# Reading a minibinder interface on ZipA, one candidate at a time

The target is the cell division protein ZipA from Rhodobacterales.

Target sequence: MTSQQPKLHVICGRIAAGKSTLAAKLSQPAQTICISEDDWLSALYGTQMQTLQHYVEFSARLREIMTSHISQLLGAGMSVVLDYPANTVAHRIWMRDCAAQAEVEVLLHLLDVDEETCWRRLQDRNARGDHPFQPSRAQFEQICRHYAPPDPKEGFAIQVHIPG

Starting binder sequence: SELKKKREELIRDIIDEFERFLMYVLKNLKDSDDKQEVKKLQQDFLDELDKADDSDEKYKVLIKYAAKFEELLKKIEERRSQ

Structures and outcomes alike are computed, not measured: a structural model considers the effects described here likely, but nobody has verified them.

## Leucine in place of Phe21

What happens when leucine takes the place of Phe21, on the binder's helix 1?

Prediction: binding is about level with the baseline, which stays as it was. Phe21 touches target residues Met49, Gln50, Thr51, Leu52 and Tyr55. Leu21 keeps only the last three. Leucine is smaller but still greasy, which probably lets it hold enough of this patch to get by.

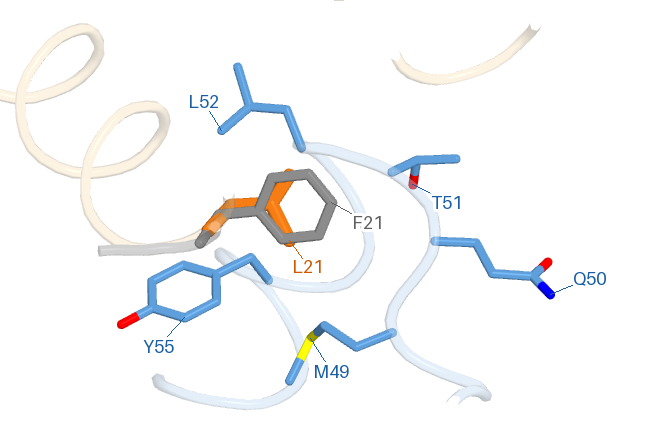
Leucine (orange) in place of Phe21 (gray), with target residues Met49, Gln50, Thr51, Leu52 and Tyr55 in blue. Each close-up shows one of several predicted models, with close polar atoms joined by dashes; only those that persist from model to model count as bonds in the text.

## Phenylalanine in place of Arg12, Tyr24 and Gln42

Can three positions take phenylalanine together: Arg12 and Tyr24 on helix 1, and Gln42 on helix 2?

Prediction: this candidate scores neither clearly above nor clearly below the baseline, so none of the three is kept. Phe12 still meets the target's His146, and Phe42 still meets its Phe133. Phe24 loses the hydrogen bonds that Tyr24 makes to the backbone of Leu41 and Gly46, as expected without a hydroxyl, but it keeps most of its other neighbors. The trio shows no net effect, and the separate contributions stay unknown.

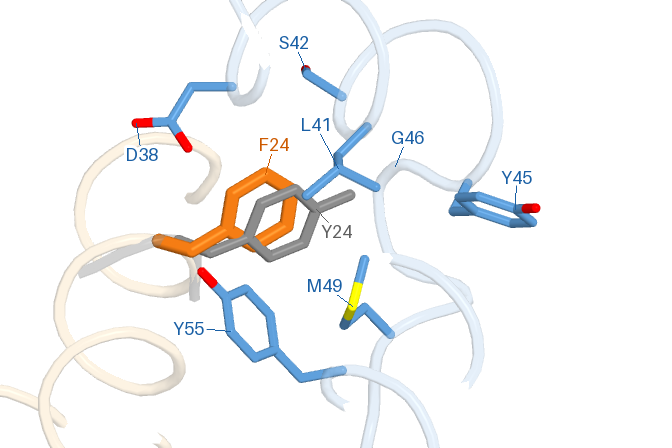
Phenylalanine in place of Tyr24, with target residues Asp38, Leu41, Ser42, Tyr45, Gly46, Met49 and Tyr55.

## Isoleucine in place of Phe18

Does isoleucine, also hydrophobic, serve in place of Phe18 on helix 1?

Prediction: no, the candidate falls far behind, and Phe18 stays. Both side chains touch the target's Leu52, so that contact alone doesn't explain the large drop. Isoleucine lacks the aromatic ring, which may matter here. Nearby, the binder's Phe21 loses Met49, and Asn28 loses Ser42 and Gly46.

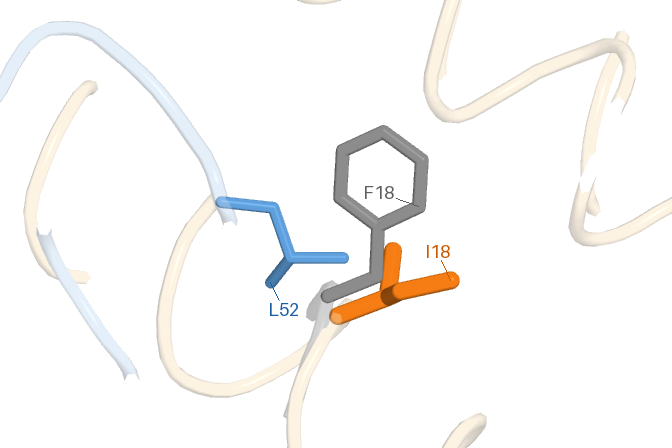
Isoleucine in place of Phe18, with target residue Leu52.

## Valine in place of Phe21

Phe21 comes up again: what if the replacement is valine?

Prediction: binding is far weaker than the baseline's, and the substitution is dropped. The model no longer places this residue confidently against the target, so there are no new contacts to compare with the five that Phe21 makes. Valine is smaller than both phenylalanine and leucine, so it is probably too short to fill this patch.

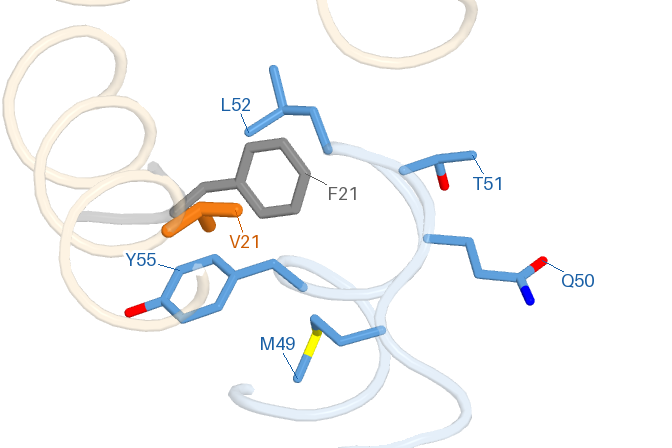
Valine in place of Phe21, with target residues Met49, Gln50, Thr51, Leu52 and Tyr55.

## Valine in place of Arg20

How does the design respond to valine in place of Arg20, on helix 1?

Prediction: the change is computed to be unfavorable, and arginine stays in the baseline. Val20 still reaches the target's Tyr55 and Pro85, but the hydrogen bond from Arg20 to His91 is gone. Valine has neither charge nor hydrogen-bonding groups in its side chain, a likely part of the cost. The binder's Arg12 also loses His146, and Asn28 its hydrogen bond to Ser42.

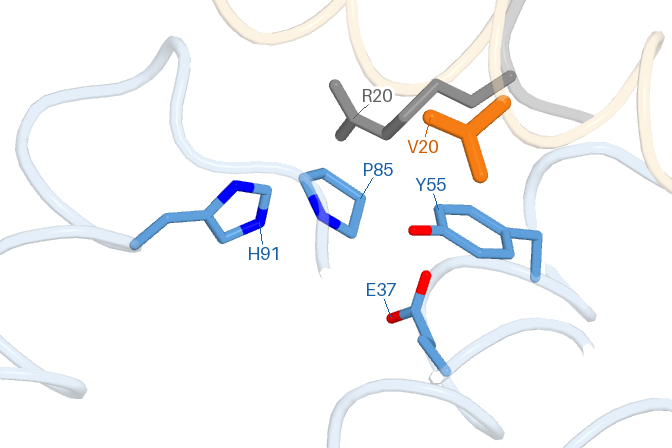
Valine in place of Arg20, with target residues Glu37, Tyr55, Pro85 and His91.

## Leucine in place of Arg12

Is a positive charge needed at position 12, on helix 1, or will leucine do?

Prediction: leucine does about as well, with no gain that would change the baseline. Arg12 and Leu12 both lie against the target's His146. That contact seems not to depend on charge. Around it, small exchanges occur: the binder's Leu26 shifts from Pro132 to Phe133, and Lys39 loses Pro132.

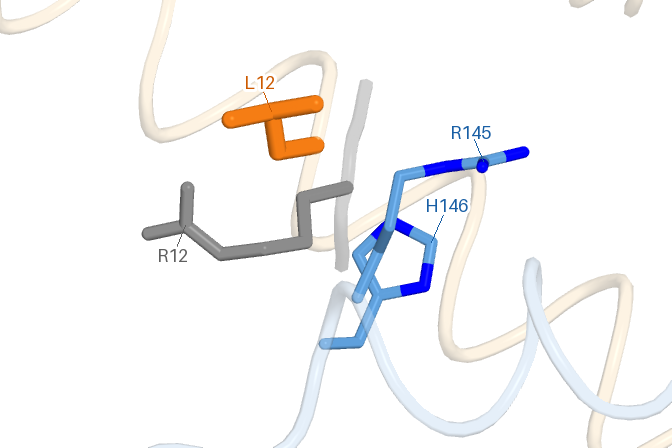
Leucine in place of Arg12, with target residues Arg145 and His146.

## Glutamine in place of Tyr24

What if Tyr24, on helix 1, gives way to the polar, non-aromatic glutamine?

Prediction: predicted binding is essentially unchanged, and tyrosine remains. Tyr24 bonds to the backbone of Leu41 and Gly46 and touches five target residues. Gln24 touches only Leu41 and Met49, but bonds to the backbone of Asp38. The binder's Asn28 also gains a hydrogen bond to the backbone of Gly46. New polar contacts may make up for the lost ring.

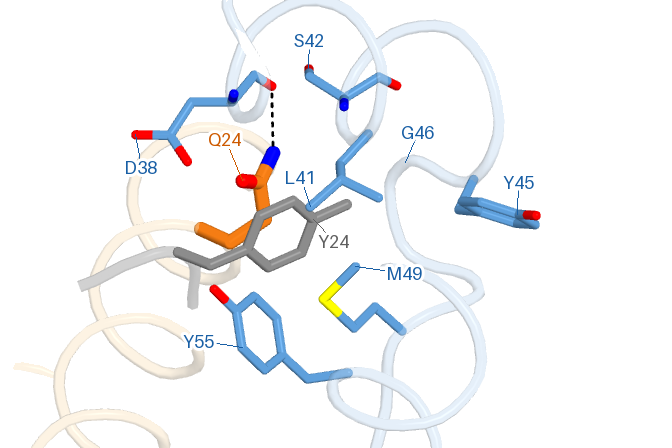
Glutamine in place of Tyr24, with target residues Asp38, Leu41, Ser42, Tyr45, Gly46, Met49 and Tyr55.

## Leucine in place of Tyr24

And if position 24 has no polar group at all, with leucine there instead?

Prediction: the candidate again lands level with the baseline, which doesn't change. Leu24 touches Asp38, Leu41 and Tyr55 on the target but makes none of tyrosine's hydrogen bonds. Its greasy contacts are probably enough at a position that appears tolerant.

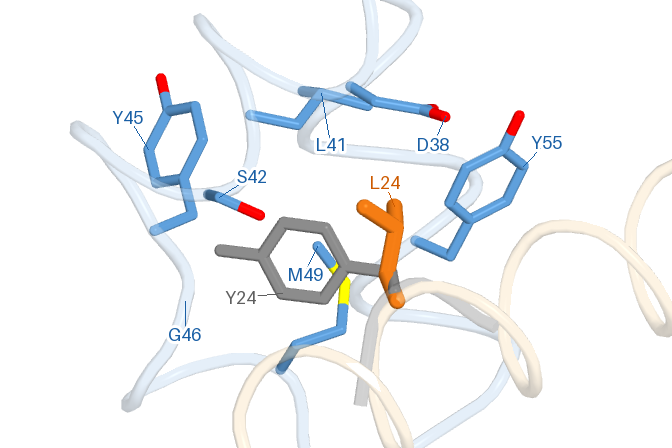
Leucine in place of Tyr24, with target residues Asp38, Leu41, Ser42, Tyr45, Gly46, Met49 and Tyr55.

## Glutamine in place of Arg12 and Arg80, tryptophan in place of Glu70

What is the combined effect of glutamine in place of Arg12 on helix 1, and of tryptophan in place of Glu70 and glutamine in place of Arg80, both on helix 3?

Prediction: the combination scores far below the baseline, and all three substitutions are left out. The model finds no reliable placement for them against the target. In the baseline, Arg12 meets His146, Glu70 meets Thr51, and Arg80 touches and hydrogen-bonds to Thr47. Two positive charges and one negative charge vanish together, which may hurt, but nothing here shows which change is to blame.

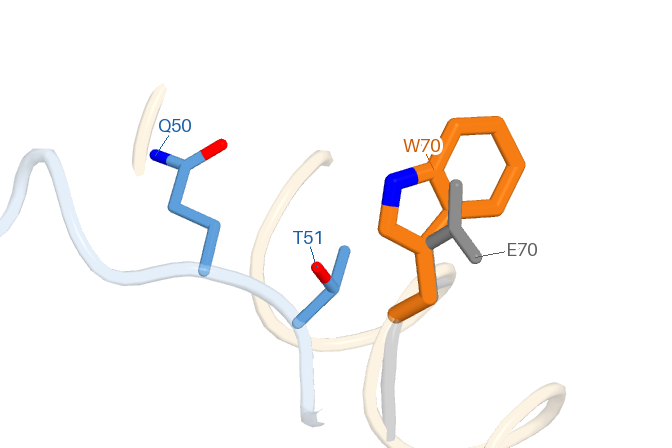
Tryptophan in place of Glu70, laid onto the earlier design's pose, with target residues Gln50 and Thr51.

## Methionine in place of Gln42

Would methionine be a better neighbor for the target than Gln42, on helix 2?

Prediction: yes, this candidate comes out ahead, and Met42 joins the baseline. Both side chains touch the target's Phe133, but methionine is nonpolar and so probably suits that aromatic ring better. The binder's Ile14 also gains Leu52, while Asp16 and Glu19 gain His146. Those same gains appeared with the three phenylalanines without any improvement, so they don't settle the matter.

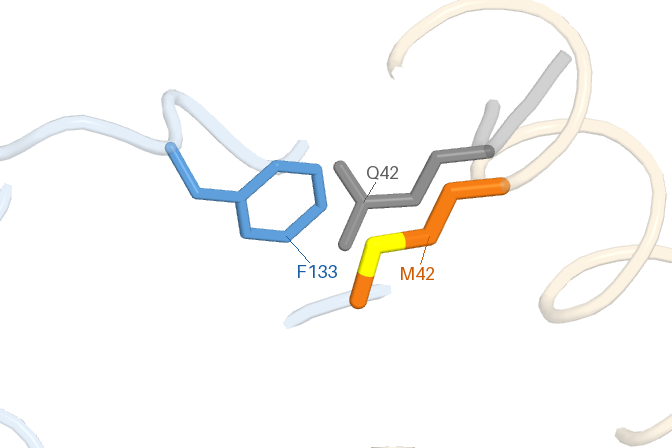
Methionine in place of Gln42, with target residue Phe133.

## Asparagine in place of Asp16

With Met42 in place, what does asparagine do in place of Asp16, on helix 1?

Prediction: almost nothing overall, so aspartate stays. Asn16 hydrogen-bonds to the backbone of the target's His146, where Asp16 only touches that residue. Elsewhere, the binder's Arg20 loses its hydrogen bond to His91 while Glu17 gains one. These exchanges may cancel out.

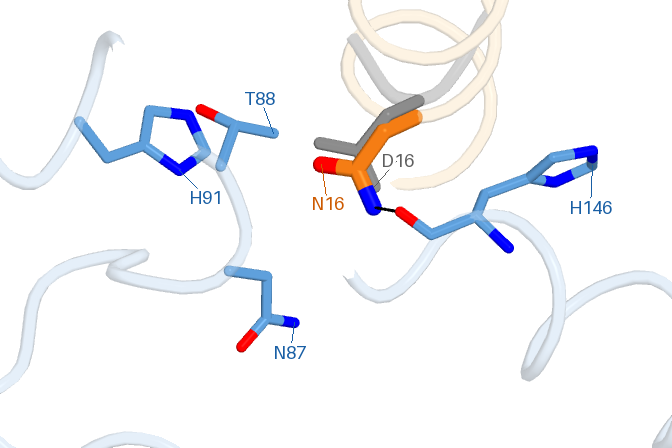
Asparagine in place of Asp16, with target residues Asn87, Thr88, His91 and His146.

## Glycine in place of Arg20, arginine in place of Ser32, lysine in place of Gln43

How does a trio fare with glycine in place of Arg20 on helix 1, and arginine in place of Ser32 and lysine in place of Gln43 on helix 2?

Prediction: binding is weaker than the baseline's, and none of the three is adopted. Gly20 has no side chain to speak of and only grazes Tyr55, a plausible source of the loss. Position 32 has no steady target contact before or after. Lys43 still touches Gln139 but loses the backbone hydrogen bond made by Gln43. The shares can't be separated.

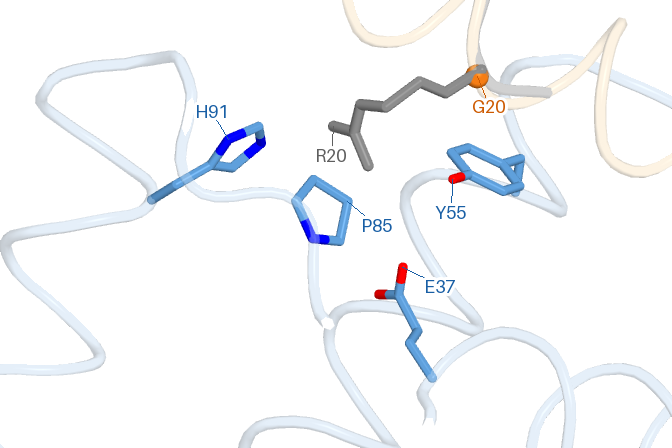
Glycine in place of Arg20, with target residues Glu37, Tyr55, Pro85 and His91.

## Arginine in place of Lys74

Does it matter which positive residue sits at position 74, on helix 3?

Prediction: it makes no real difference, and lysine stays. Either side chain has only a marginal contact with the target's Gln50. The charge is the same too, so little change is to be expected.

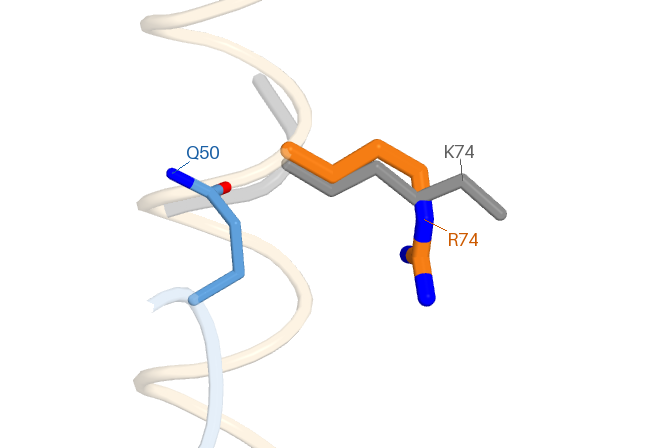
Arginine in place of Lys74, with target residue Gln50.

## Tyrosine in place of Leu26, glycine in place of Gln43, alanine in place of Asp47

What follows when tyrosine replaces Leu26 on helix 1, while glycine replaces Gln43 and alanine replaces Asp47 on helix 2?

Prediction: the set is predicted to boost binding, and all three substitutions enter the baseline. Tyr26 lies against the target's Pro132, where Leu26 had met Phe133. An aromatic ring often suits proline, so this may help. Gly43 and Ala47 give up contacts with Gln139. The binder's Asp13 gains a hydrogen bond to His146, while Arg20 loses the one to His91. The gain belongs to the set, not to any one member.

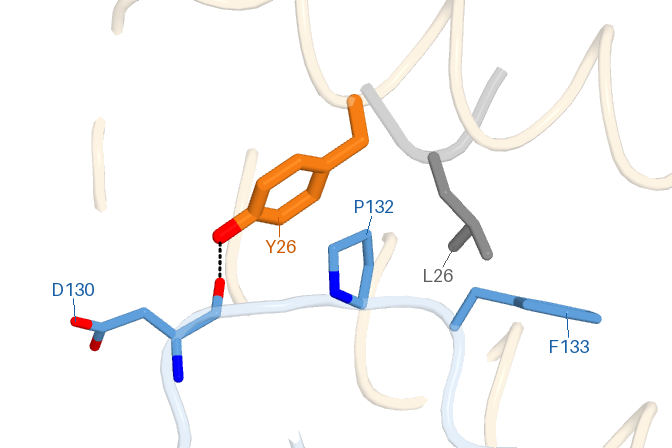
Tyrosine in place of Leu26, with target residues Asp130, Pro132 and Phe133.

## Asparagine in place of Asp16, leucine in place of Phe21, aspartate in place of Glu48

Can this baseline take asparagine in place of Asp16 and leucine in place of Phe21, both on helix 1, plus aspartate in place of Glu48 on helix 2?

Prediction: together they diminish binding, and the baseline stands. Leu21 again gives up Met49 and Gln50, Asn16 has no steady contact, and position 48 has none either way. Asp13 loses its hydrogen bond to His146. Asn16 and Leu21 each made little difference alone on earlier baselines, so the loss may come from the combination or the changed surroundings.

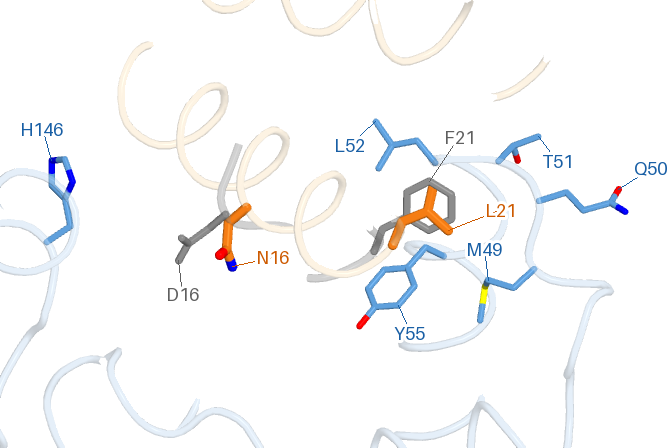
Leucine in place of Phe21 and asparagine in place of Asp16, with target residues Met49, Gln50, Thr51, Leu52, Tyr55 and His146.

## The overall best

The best design carries Met42, Tyr26, Gly43 and Ala47, and is predicted to bind far more strongly than the start.

Final binder sequence: SELKKKREELIRDIIDEFERFLMYVYKNLKDSDDKQEVKKLMGDFLAELDKADDSDEKYKVLIKYAAKFEELLKKIEERRSQ

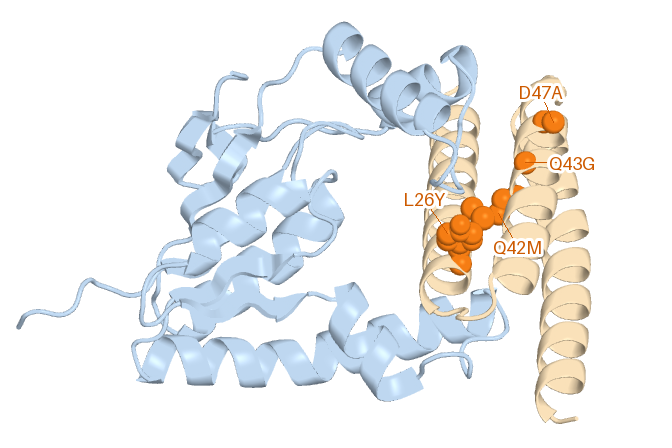
The whole final complex, target pale blue and binder pale orange, with the side chains that differ from the start as orange spheres.

## What this target wants from a binder

The predictions favor a greasy core on helix 1. Position 18 wants phenylalanine against Leu52. Position 21 wants phenylalanine, or at least leucine, across Met49 to Tyr55; valine is best avoided. Arginine is favored at position 20, although its bond to His91 can't be the whole reason, since the best design lacks it.

Around Pro132 and Phe133, methionine at position 42 is the clearest gain. Tyrosine at position 26 is promising, but was only tested alongside Gly43 and Ala47.

Position 24 is forgiving: tyrosine, glutamine and leucine score alike. Position 12 accepts leucine as readily as arginine. Be wary of replacing Arg12, Glu70 and Arg80 all at once, though which of them matters is unresolved. Finally, substitutions that look harmless alone deserve a fresh check when combined.